# Fitting an antibody Fv to a DUF2789 helical surface

The site on this DUF2789 domain-containing protein from Rhodocyclales poses a mixed chemical problem. Its helices expose leucine, isoleucine and phenylalanine beside charged side chains of both signs, so a binder has to cover greasy surface without stranding the polar groups around it.

Target sequence: MEAQTHSMASLFAQLGLPATPADIDNFIAERRHLCQGITICDAPFWTEMQRRFLKEGIILDADWTGVIDQLNARLSG

Starting Fv: VH: EVKLVESGGDLVKPGGSLKLSCAASGFTFSEFSMSWVRQTPDKRLEWVATILYYGGNTYYPDSVKGRFTISRDNAKNTLYLQMSSLKSEDTAMYYCARTDLDGYFGFAYWGQGTTVTVSS VL: DIELTQSPSSLTVTAGEKVTMSCKSSQSLYLKYLKRELLTWYQQKPGQPPKLLIYWASTRASGVPDRFTGSGSGRDFTLTISSVQAEDLAVYYCQNTAKSPLTFGAGTKLELK

Structure prediction before any mutation:
Amino acid sequence: MEAQTHSMASLFAQLGLPATPADIDNFIAERRHLCQGITICDAPFWTEMQRRFLKEGIILDADWTGVIDQLNARLSG
Amino acid sequence: EVKLVESGGDLVKPGGSLKLSCAASGFTFSEFSMSWVRQTPDKRLEWVATILYYGGNTYYPDSVKGRFTISRDNAKNTLYLQMSSLKSEDTAMYYCARTDLDGYFGFAYWGQGTTVTVSS
Amino acid sequence: DIELTQSPSSLTVTAGEKVTMSCKSSQSLYLKYLKRELLTWYQQKPGQPPKLLIYWASTRASGVPDRFTGSGSGRDFTLTISSVQAEDLAVYYCQNTAKSPLTFGAGTKLELK
């Protein structure tokens, strides 16, 4: 039996990104200026694979919705 | 030309196991997520499983979760569905479908299906 | 799970008539991150697999004739055929493509007199 962990760290790991709290904070700080007025799925810094993961995850894995909401708020904020 | 050909459907007893295959051609298989969808004898359509083209992520409805396993072999351009603990309600035509990724997450290409009958 | 209710279950019409069928969802199918109504329509002719007809509630798939129009938003969706032709005899299914599980409606069967 395997439980899928749905956290900010596990989202970043799935995206192939460094996933420590400091790595996540730095990612957001460096990119927030690019996200004003756009949704997280439209942000210009995702690779094609990362963008597809976000879209498919939102639809296929309801537990990602809360994590993605948090990331979107932090990037837009 | 996108082509999907399902095989492996059979008559099985309740509790049995069966593995379905779907041979894909006419597109770069490794770049597309793939799904199984079934149609029961009363003509209802049910989504059964999706496997993403990357990361090995798989998704199922509760009705088959824990009993069915979707997998793929990109070197052979083949999608699989391993079914176990089969029940009479699993009786259906099983379709292989390519999952389009342009944001609508729909099934634009379907095979002709393979029939699974679960009967005592 | 999102439940889709299609009505009517069947229709019998004369060729050339306008046909409208309904798909009602138990939850909104608007996905804010994609800014789309993620409702999909399929056409299934006898002896064939389903064929993608409409996605994003109102966008026709490639090769679908202009007489097919999808409309609606939120929970209420409609497929309209402006002038039914003989080749349109099929069962029409709607599908939730907004949120797993990706459930289908029970279908509306279109027959000609």

All structures and binding outcomes here are predictions from a model, not measurements. Numbering runs sequentially along each chain, without an antibody scheme. Binder residues carry VH or VL, and unlabelled residues belong to the target. Each mutant is built on, and compared with, the best design so far, called the parent.

## The VH loops at Arg52 and Phe53

The first mutant combines VH Y53Q with VL T97V/L102Y. VH Tyr53, in CDR2, lies against Arg52, while in CDR3 VL Thr97 grazes Ile59 and VL Leu102 grazes Ile59 and Leu60. It ranks worse. No reliable pose emerges, so contacts cannot show which replacement is responsible.

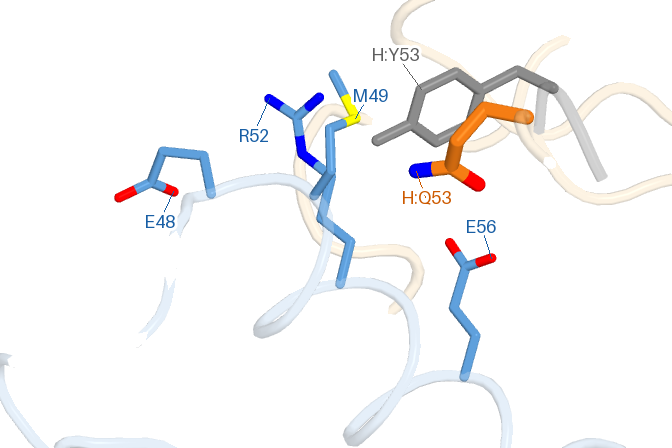
VH Y53Q near Glu48, Met49, Arg52 and Glu56, with the old side chain gray, the new one orange and target residues blue. Dashes in these pictures mark polar contacts in a single prediction; the text follows the consensus of the predictions, so the two can differ.

VH Y53A alone removes the same ring from Arg52. Predicted binding is stronger, and this mutant becomes the parent. The alanine only brushes Met49, but VH Leu52 now reaches Phe53 and VH Tyr54 reaches Leu15. A very small side chain may let its neighbours settle onto the hydrophobic surface.

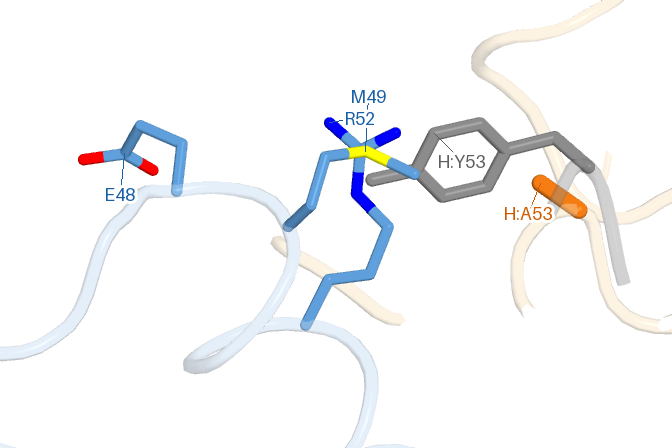
VH Y53A with Glu48, Met49 and Arg52.

In VH G55P/D102L, the CDR2 glycine being replaced is just within reach of Gln14, and the CDR3 aspartate forms a salt bridge with Arg52 while sitting near the like-charged Glu48. The predicted effect is negative. The proline meets Phe53 and the leucine meets Glu56 and Leu60, but the salt bridge is gone and VH Tyr54 leaves Phe53. Either the lost charge pair or a stiffened CDR2 could outweigh the new packing.

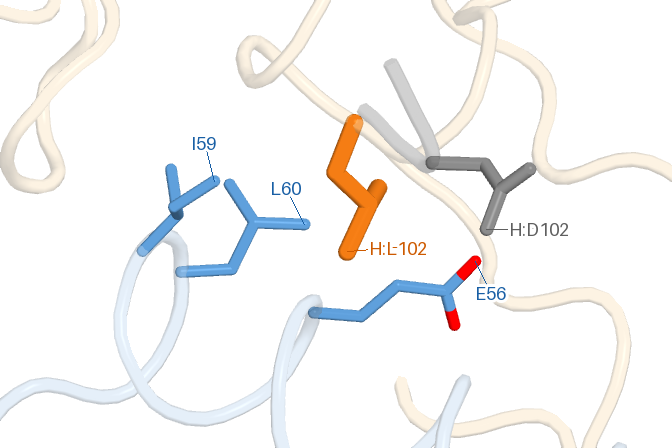
VH D102L with Glu56, Ile59 and Leu60, the old binder overlaid on the new pose.

VH Y54L/L101P/F105L alters CDR2 and CDR3 together. VH Tyr54 hydrogen-bonds to the backbone of Gln14 and Leu15 and rests against both, as well as Met49 and Phe53. VH Leu101 touches Glu56, Ile59 and Leu60, and VH Phe105 has no steady contact in this parent. The mutant ranks better, and all three replacements carry forward. VH Leu54 gives up the hydrogen bonds but keeps the packing and adds Gln50. VH Pro101 sits on Arg52, VH Leu105 takes over Glu56 and Ile59, and framework VH Trp47 gains Leu60. The smaller nonpolar side chains seem to fit better as a set, though none can be credited alone.

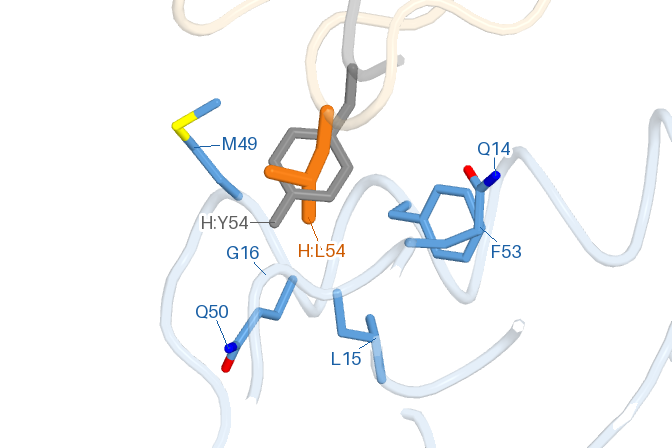
VH Y54L with Gln14, Leu15, Gly16, Met49, Gln50 and Phe53.

## Around Ile59, Leu60 and Gln14

VL T97S trims a methyl group from the threonine that grazes Ile59. Predicted binding is essentially unchanged, and the parent stays. Serine is just as marginal a contact, so the methyl probably contributes little. Elsewhere, VH Asn57 loses a hydrogen bond to Gln14.

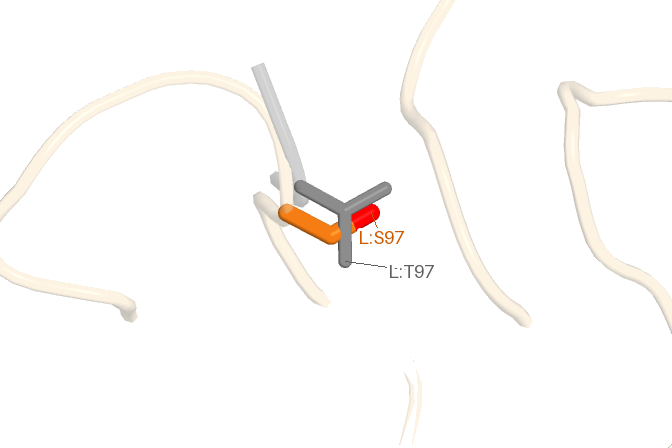
VL T97S, with no target residue close enough to be drawn.

VH N57S/P101V replaces that asparagine, bonded to Gln14, and the proline resting on Arg52. The mutant ranks level with the parent and is not kept. Neither new residue holds a steady contact, but VH Asp100 forms a salt bridge with Arg52. The old contacts may be dispensable, or the new charge pair may offset their loss.

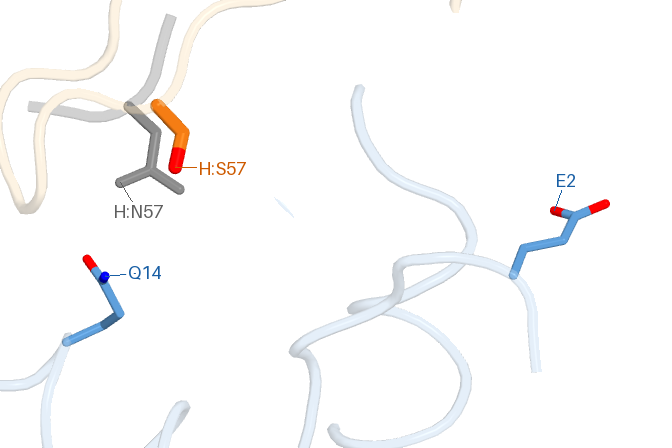
VH N57S with Glu2 and Gln14.

VH Y59V pairs with VL L31V. The CDR2 tyrosine covers Leu60 and Asp61 and hydrogen-bonds to the latter, while the CDR1 leucine lies against Ile58. Predicted binding is weaker. VH Val59 retains only Leu60, and VL Val31 scarcely reaches Ile58. Both valines appear too short, though their shares of the loss cannot be separated.

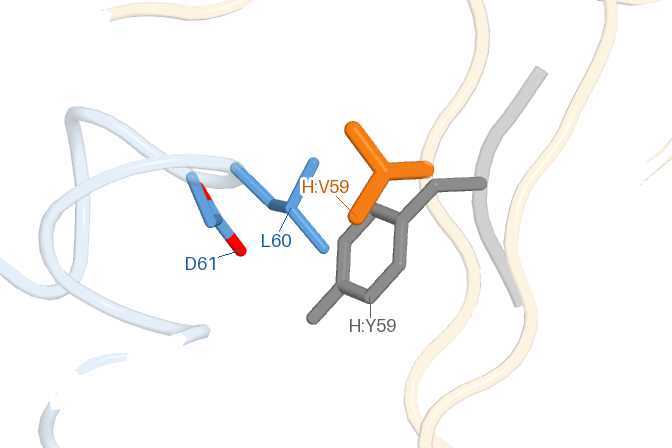
VH Y59V with Leu60 and Asp61.

VL S100N changes a CDR3 residue that touches Leu60 and makes a backbone-to-backbone hydrogen bond with Ile59. The predicted effect is neutral, so the serine stays. Asparagine preserves both contacts and adds a bond to the Leu60 backbone, while the bonds from VH Tyr59 to Asp61 and from the VL Tyr33 backbone to Thr39 disappear. A main-chain interaction plausibly tolerates different side chains.

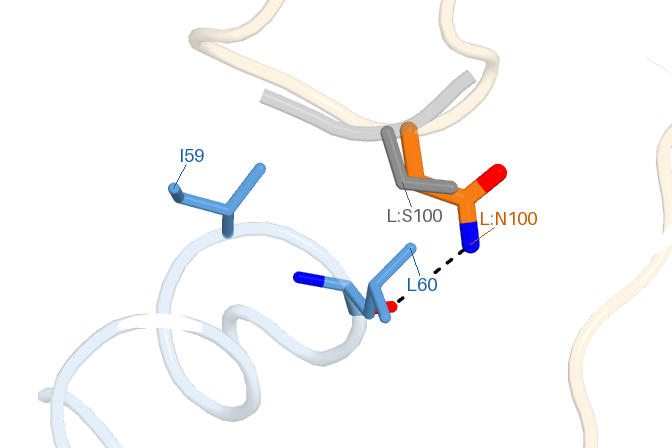
VL S100N with Ile59 and Leu60.

VL T97R puts a long, charged side chain in place of the threonine at the edge of Ile59. This ranks worse. Arginine gains no contact, VH Leu105 comes off Ile59, and VH Asn57 loses Gln14. Since the serine mutant loses that last bond without penalty, disturbed packing at Ile59 is the likelier cause.

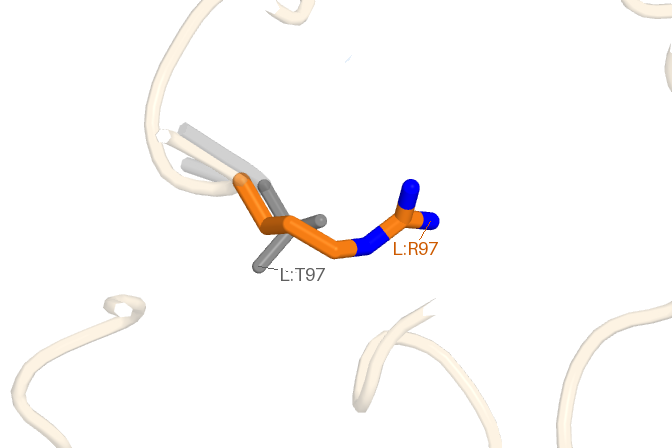
VL T97R, with no target residue near enough to appear.

## The Lys55–Glu56 face and the Asp69 helix

VH T99V/Y104P changes two CDR3 residues, a threonine that just brushes Glu56 and a tyrosine with no steady contact. The predicted effect is positive, making this the new parent. VH Val99 packs against Glu56, and VH Pro104 against Lys55 and Ile59. The gain comes despite lost hydrogen bonds to Gln14, Asp61 and Thr39, which suggests that close CDR3 packing matters more than those bonds. Proline may also steady the loop, but neither replacement is tested alone.

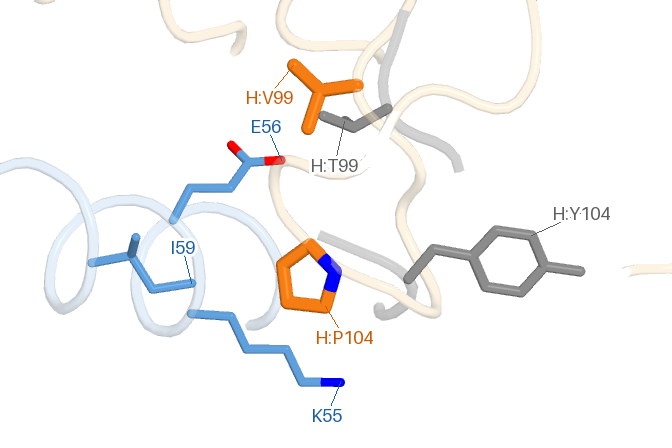
VH T99V/Y104P with Lys55, Glu56 and Ile59, the old binder overlaid on the new pose.

VH F32E/S33P with VL Y33M alters both CDR1 loops. VH Phe32 lies on Arg52, and VH Ser33 hydrogen-bonds to Glu56. VL Tyr33 spans Ile58, Thr65, Ile68 and Asp69, with a hydrogen bond to Asp69. Predicted binding is far weaker. The glutamate pairs with Arg52, the proline touches Glu56, and the methionine keeps Ile58 and Asp69 while bonding to Thr39 through its backbone. However, the hydrogen bonds to Glu56 and Asp69 vanish, and VH CDR3 loses packing on Lys55 and Glu56. Covering carboxylates without a donor is probably costly.

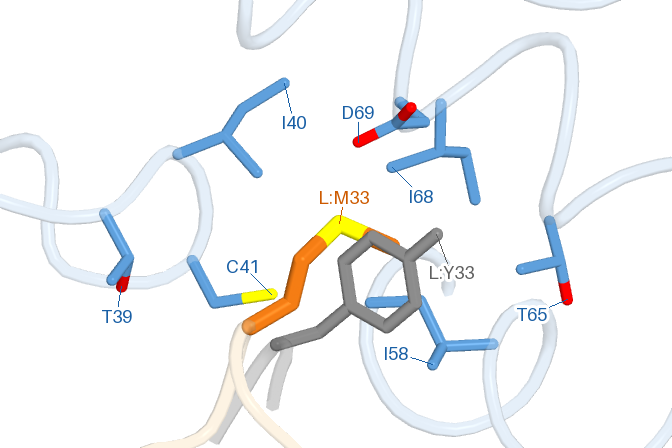
VL Y33M with Thr39, Ile40, Cys41, Ile58, Thr65, Ile68 and Asp69.

VL Y33H/S100A replaces the same Asp69-bonded tyrosine and the serine whose backbone pairs with Ile59. The ranking hardly moves, and the parent stands. Histidine keeps Ile58 and the Asp69 bond without reaching Thr65 or Ile68, and alanine keeps the backbone bond. VL Leu102 leaves Leu60, while VH Tyr59 regains its bond to Asp61. A smaller ring that still donates a hydrogen bond seems sufficient.

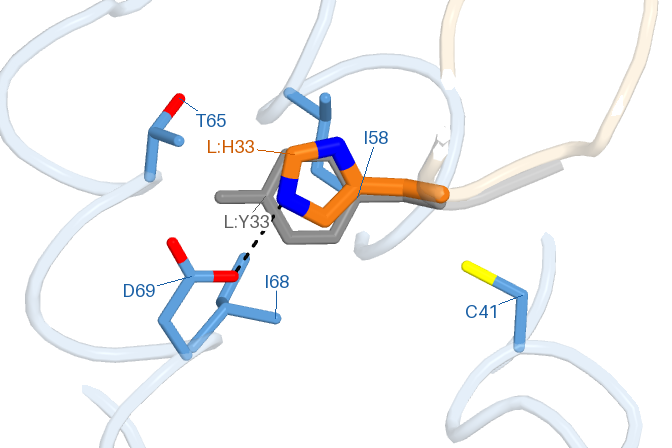
VL Y33H with Cys41, Ile58, Thr65, Ile68 and Asp69.

VL Y33H appears again in VL Y33H/A98F with VH F32Y. Besides the tyrosine on Asp69, this changes an alanine at the fringe of Ile59 and the phenylalanine on Arg52. Predicted binding is about the same, and nothing carries forward. Histidine again bonds to Asp69, VH Tyr32 stays on Arg52, and VL Phe98 remains peripheral. The bonds to Gln14 and Asp61 return without evident benefit.

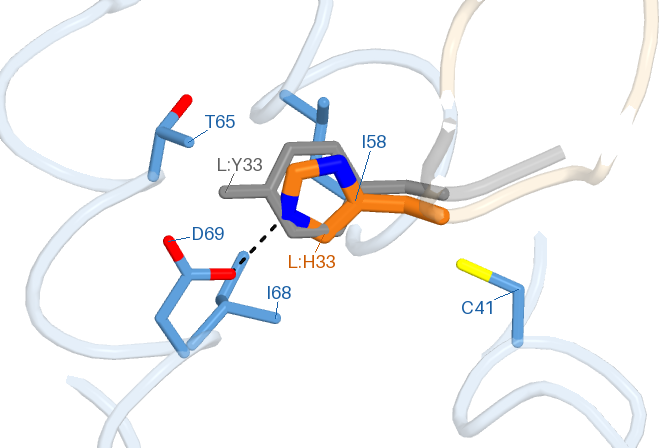
VL Y33H in the triple mutant, with Cys41, Ile58, Thr65, Ile68 and Asp69.

VH E31D shortens a CDR1 residue that touches Met49 and has a backbone hydrogen bond with Arg52. It ranks alongside the parent, which is retained. Aspartate reproduces both contacts, so the extra length appears unnecessary.

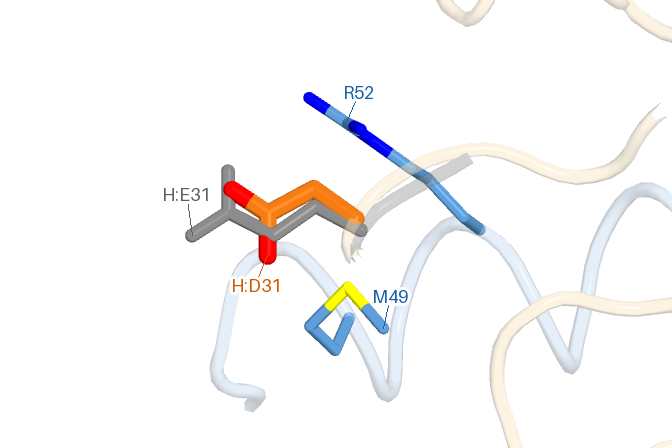
VH E31D with Met49 and Arg52.

VH S33G with VL L102P removes the hydroxyl bonded to Glu56 and the leucine that now rests on Leu60. The predicted effect is strongly negative. Glycine hardly reaches Glu56 and proline has no steady contact, though the VL Tyr33 backbone regains Thr39. Both mutants lacking VH Ser33 fall far, which points to its hydrogen bond. Each carries other replacements, however, and proline could also distort VL CDR3.

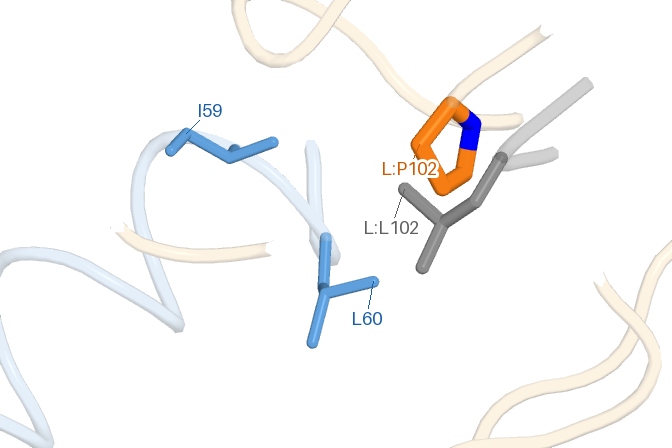
VL L102P with Ile59 and Leu60.

VH G55A/L105E replaces the glycine bordering Gln14 and the leucine lying across Glu56, Ile59 and Leu60. The mutant ranks below the parent. Alanine packs on Gln14, and glutamate forms a salt bridge with Lys55 while keeping Ile59. Bonds to Gln14 and Asp61 return, but VH Val99 and VH Pro104 lose their packing. A charge in this nonpolar cluster probably disrupts it, although the glycine, replaced in two weaker-ranking mutants, may matter too.

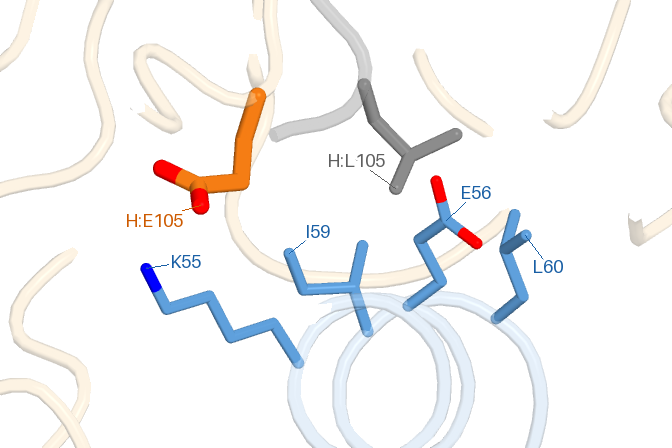
VH L105E with Lys55, Glu56, Ile59 and Leu60.

VL L31I/Y33F/K35R changes three CDR1 residues: the leucine on Ile58, the tyrosine bonded to Asp69 and a lysine against Thr39. Predicted binding weakens. Arginine keeps Thr39, but isoleucine has no steady contact, and phenylalanine rests on Cys41 and Ile58, away from Asp69. VH Leu52 also loses Glu56. The missing donor fits the contrast between histidine and methionine at VL position 33, though the isoleucine may share the blame.

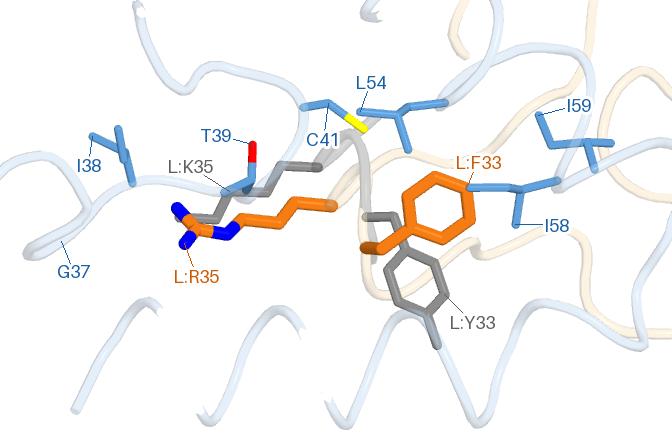
VL Y33F/K35R with Gly37, Ile38, Thr39, Cys41, Leu54, Ile58 and Ile59.

VL L34F enlarges the CDR1 leucine that touches Cys41 and Lys55. The predicted effect is negligible, so the leucine stays. The ring trades Cys41 for Ile59, VL Leu31 leaves Ile58, and VL Tyr33 exchanges Thr65 for Ile40, while the Thr39 and Asp61 bonds reappear. The packing seems redistributed without net gain.

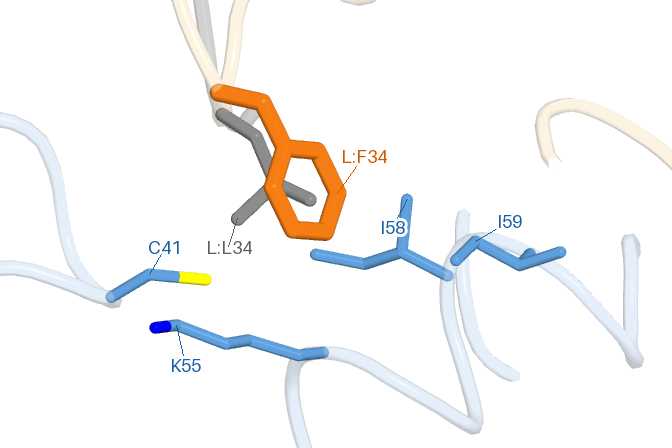
VL L34F with Cys41, Lys55, Ile58 and Ile59.

## What this target wants

The best design carries VH Y53A/Y54L/T99V/L101P/Y104P/F105L with VL unchanged. It ranks far better than the start, and its predicted interface is moderately confident.

Final Fv: VH: EVKLVESGGDLVKPGGSLKLSCAASGFTFSEFSMSWVRQTPDKRLEWVATILALGGNTYYPDSVKGRFTISRDNAKNTLYLQMSSLKSEDTAMYYCARVDPDGPLGFAYWGQGTTVTVSS VL: DIELTQSPSSLTVTAGEKVTMSCKSSQSLYLKYLKRELLTWYQQKPGQPPKLLIYWASTRASGVPDRFTGSGSGRDFTLTISSVQAEDLAVYYCQNTAKSPLTFGAGTKLELK

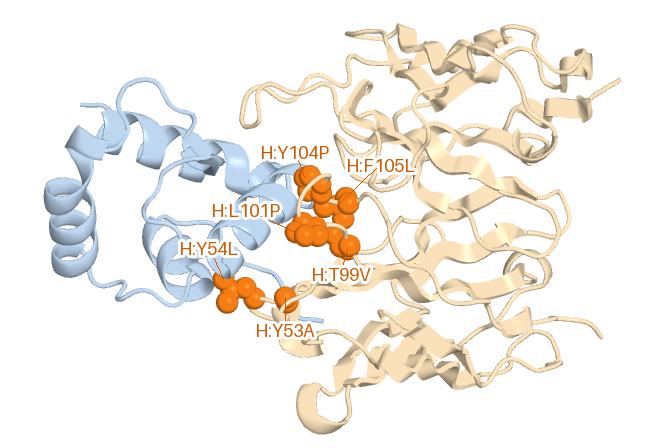
The final complex, with the target pale blue, the binder pale orange and side chains that differ from the start as orange spheres.

The predictions favor compact nonpolar side chains across the middle of the site. Alanine at VH 53, the only gain isolated to one replacement, sits beside VH Leu54 on Leu15, Met49 and Phe53. VH Val99, Pro104 and Leu105 cover Lys55, Glu56 and Ile59, with proline or valine acceptable at VH 101. VH Trp47, VH Tyr59 and VL Leu102 surround Leu60, and leucine at VL 31 reaches Ile58 better than valine or isoleucine.

They also favor a donor at two carboxylates: VH Ser33 for Glu56, and tyrosine or histidine at VL 33 for Asp69. Both preferences are inferred from combined replacements. VL 100 contributes a backbone bond to Ile59 and accepts serine, asparagine or alanine, while the bonds to Gln14, Thr39 and Asp61 come and go without tracking the ranking.

The predictions disfavor arginine at VL 97 and, less certainly, glutamate at VH 105, proline at VL 102 and loss of VH Gly55 or VH Asp102. In these models, a new salt bridge does not make up for lost central packing.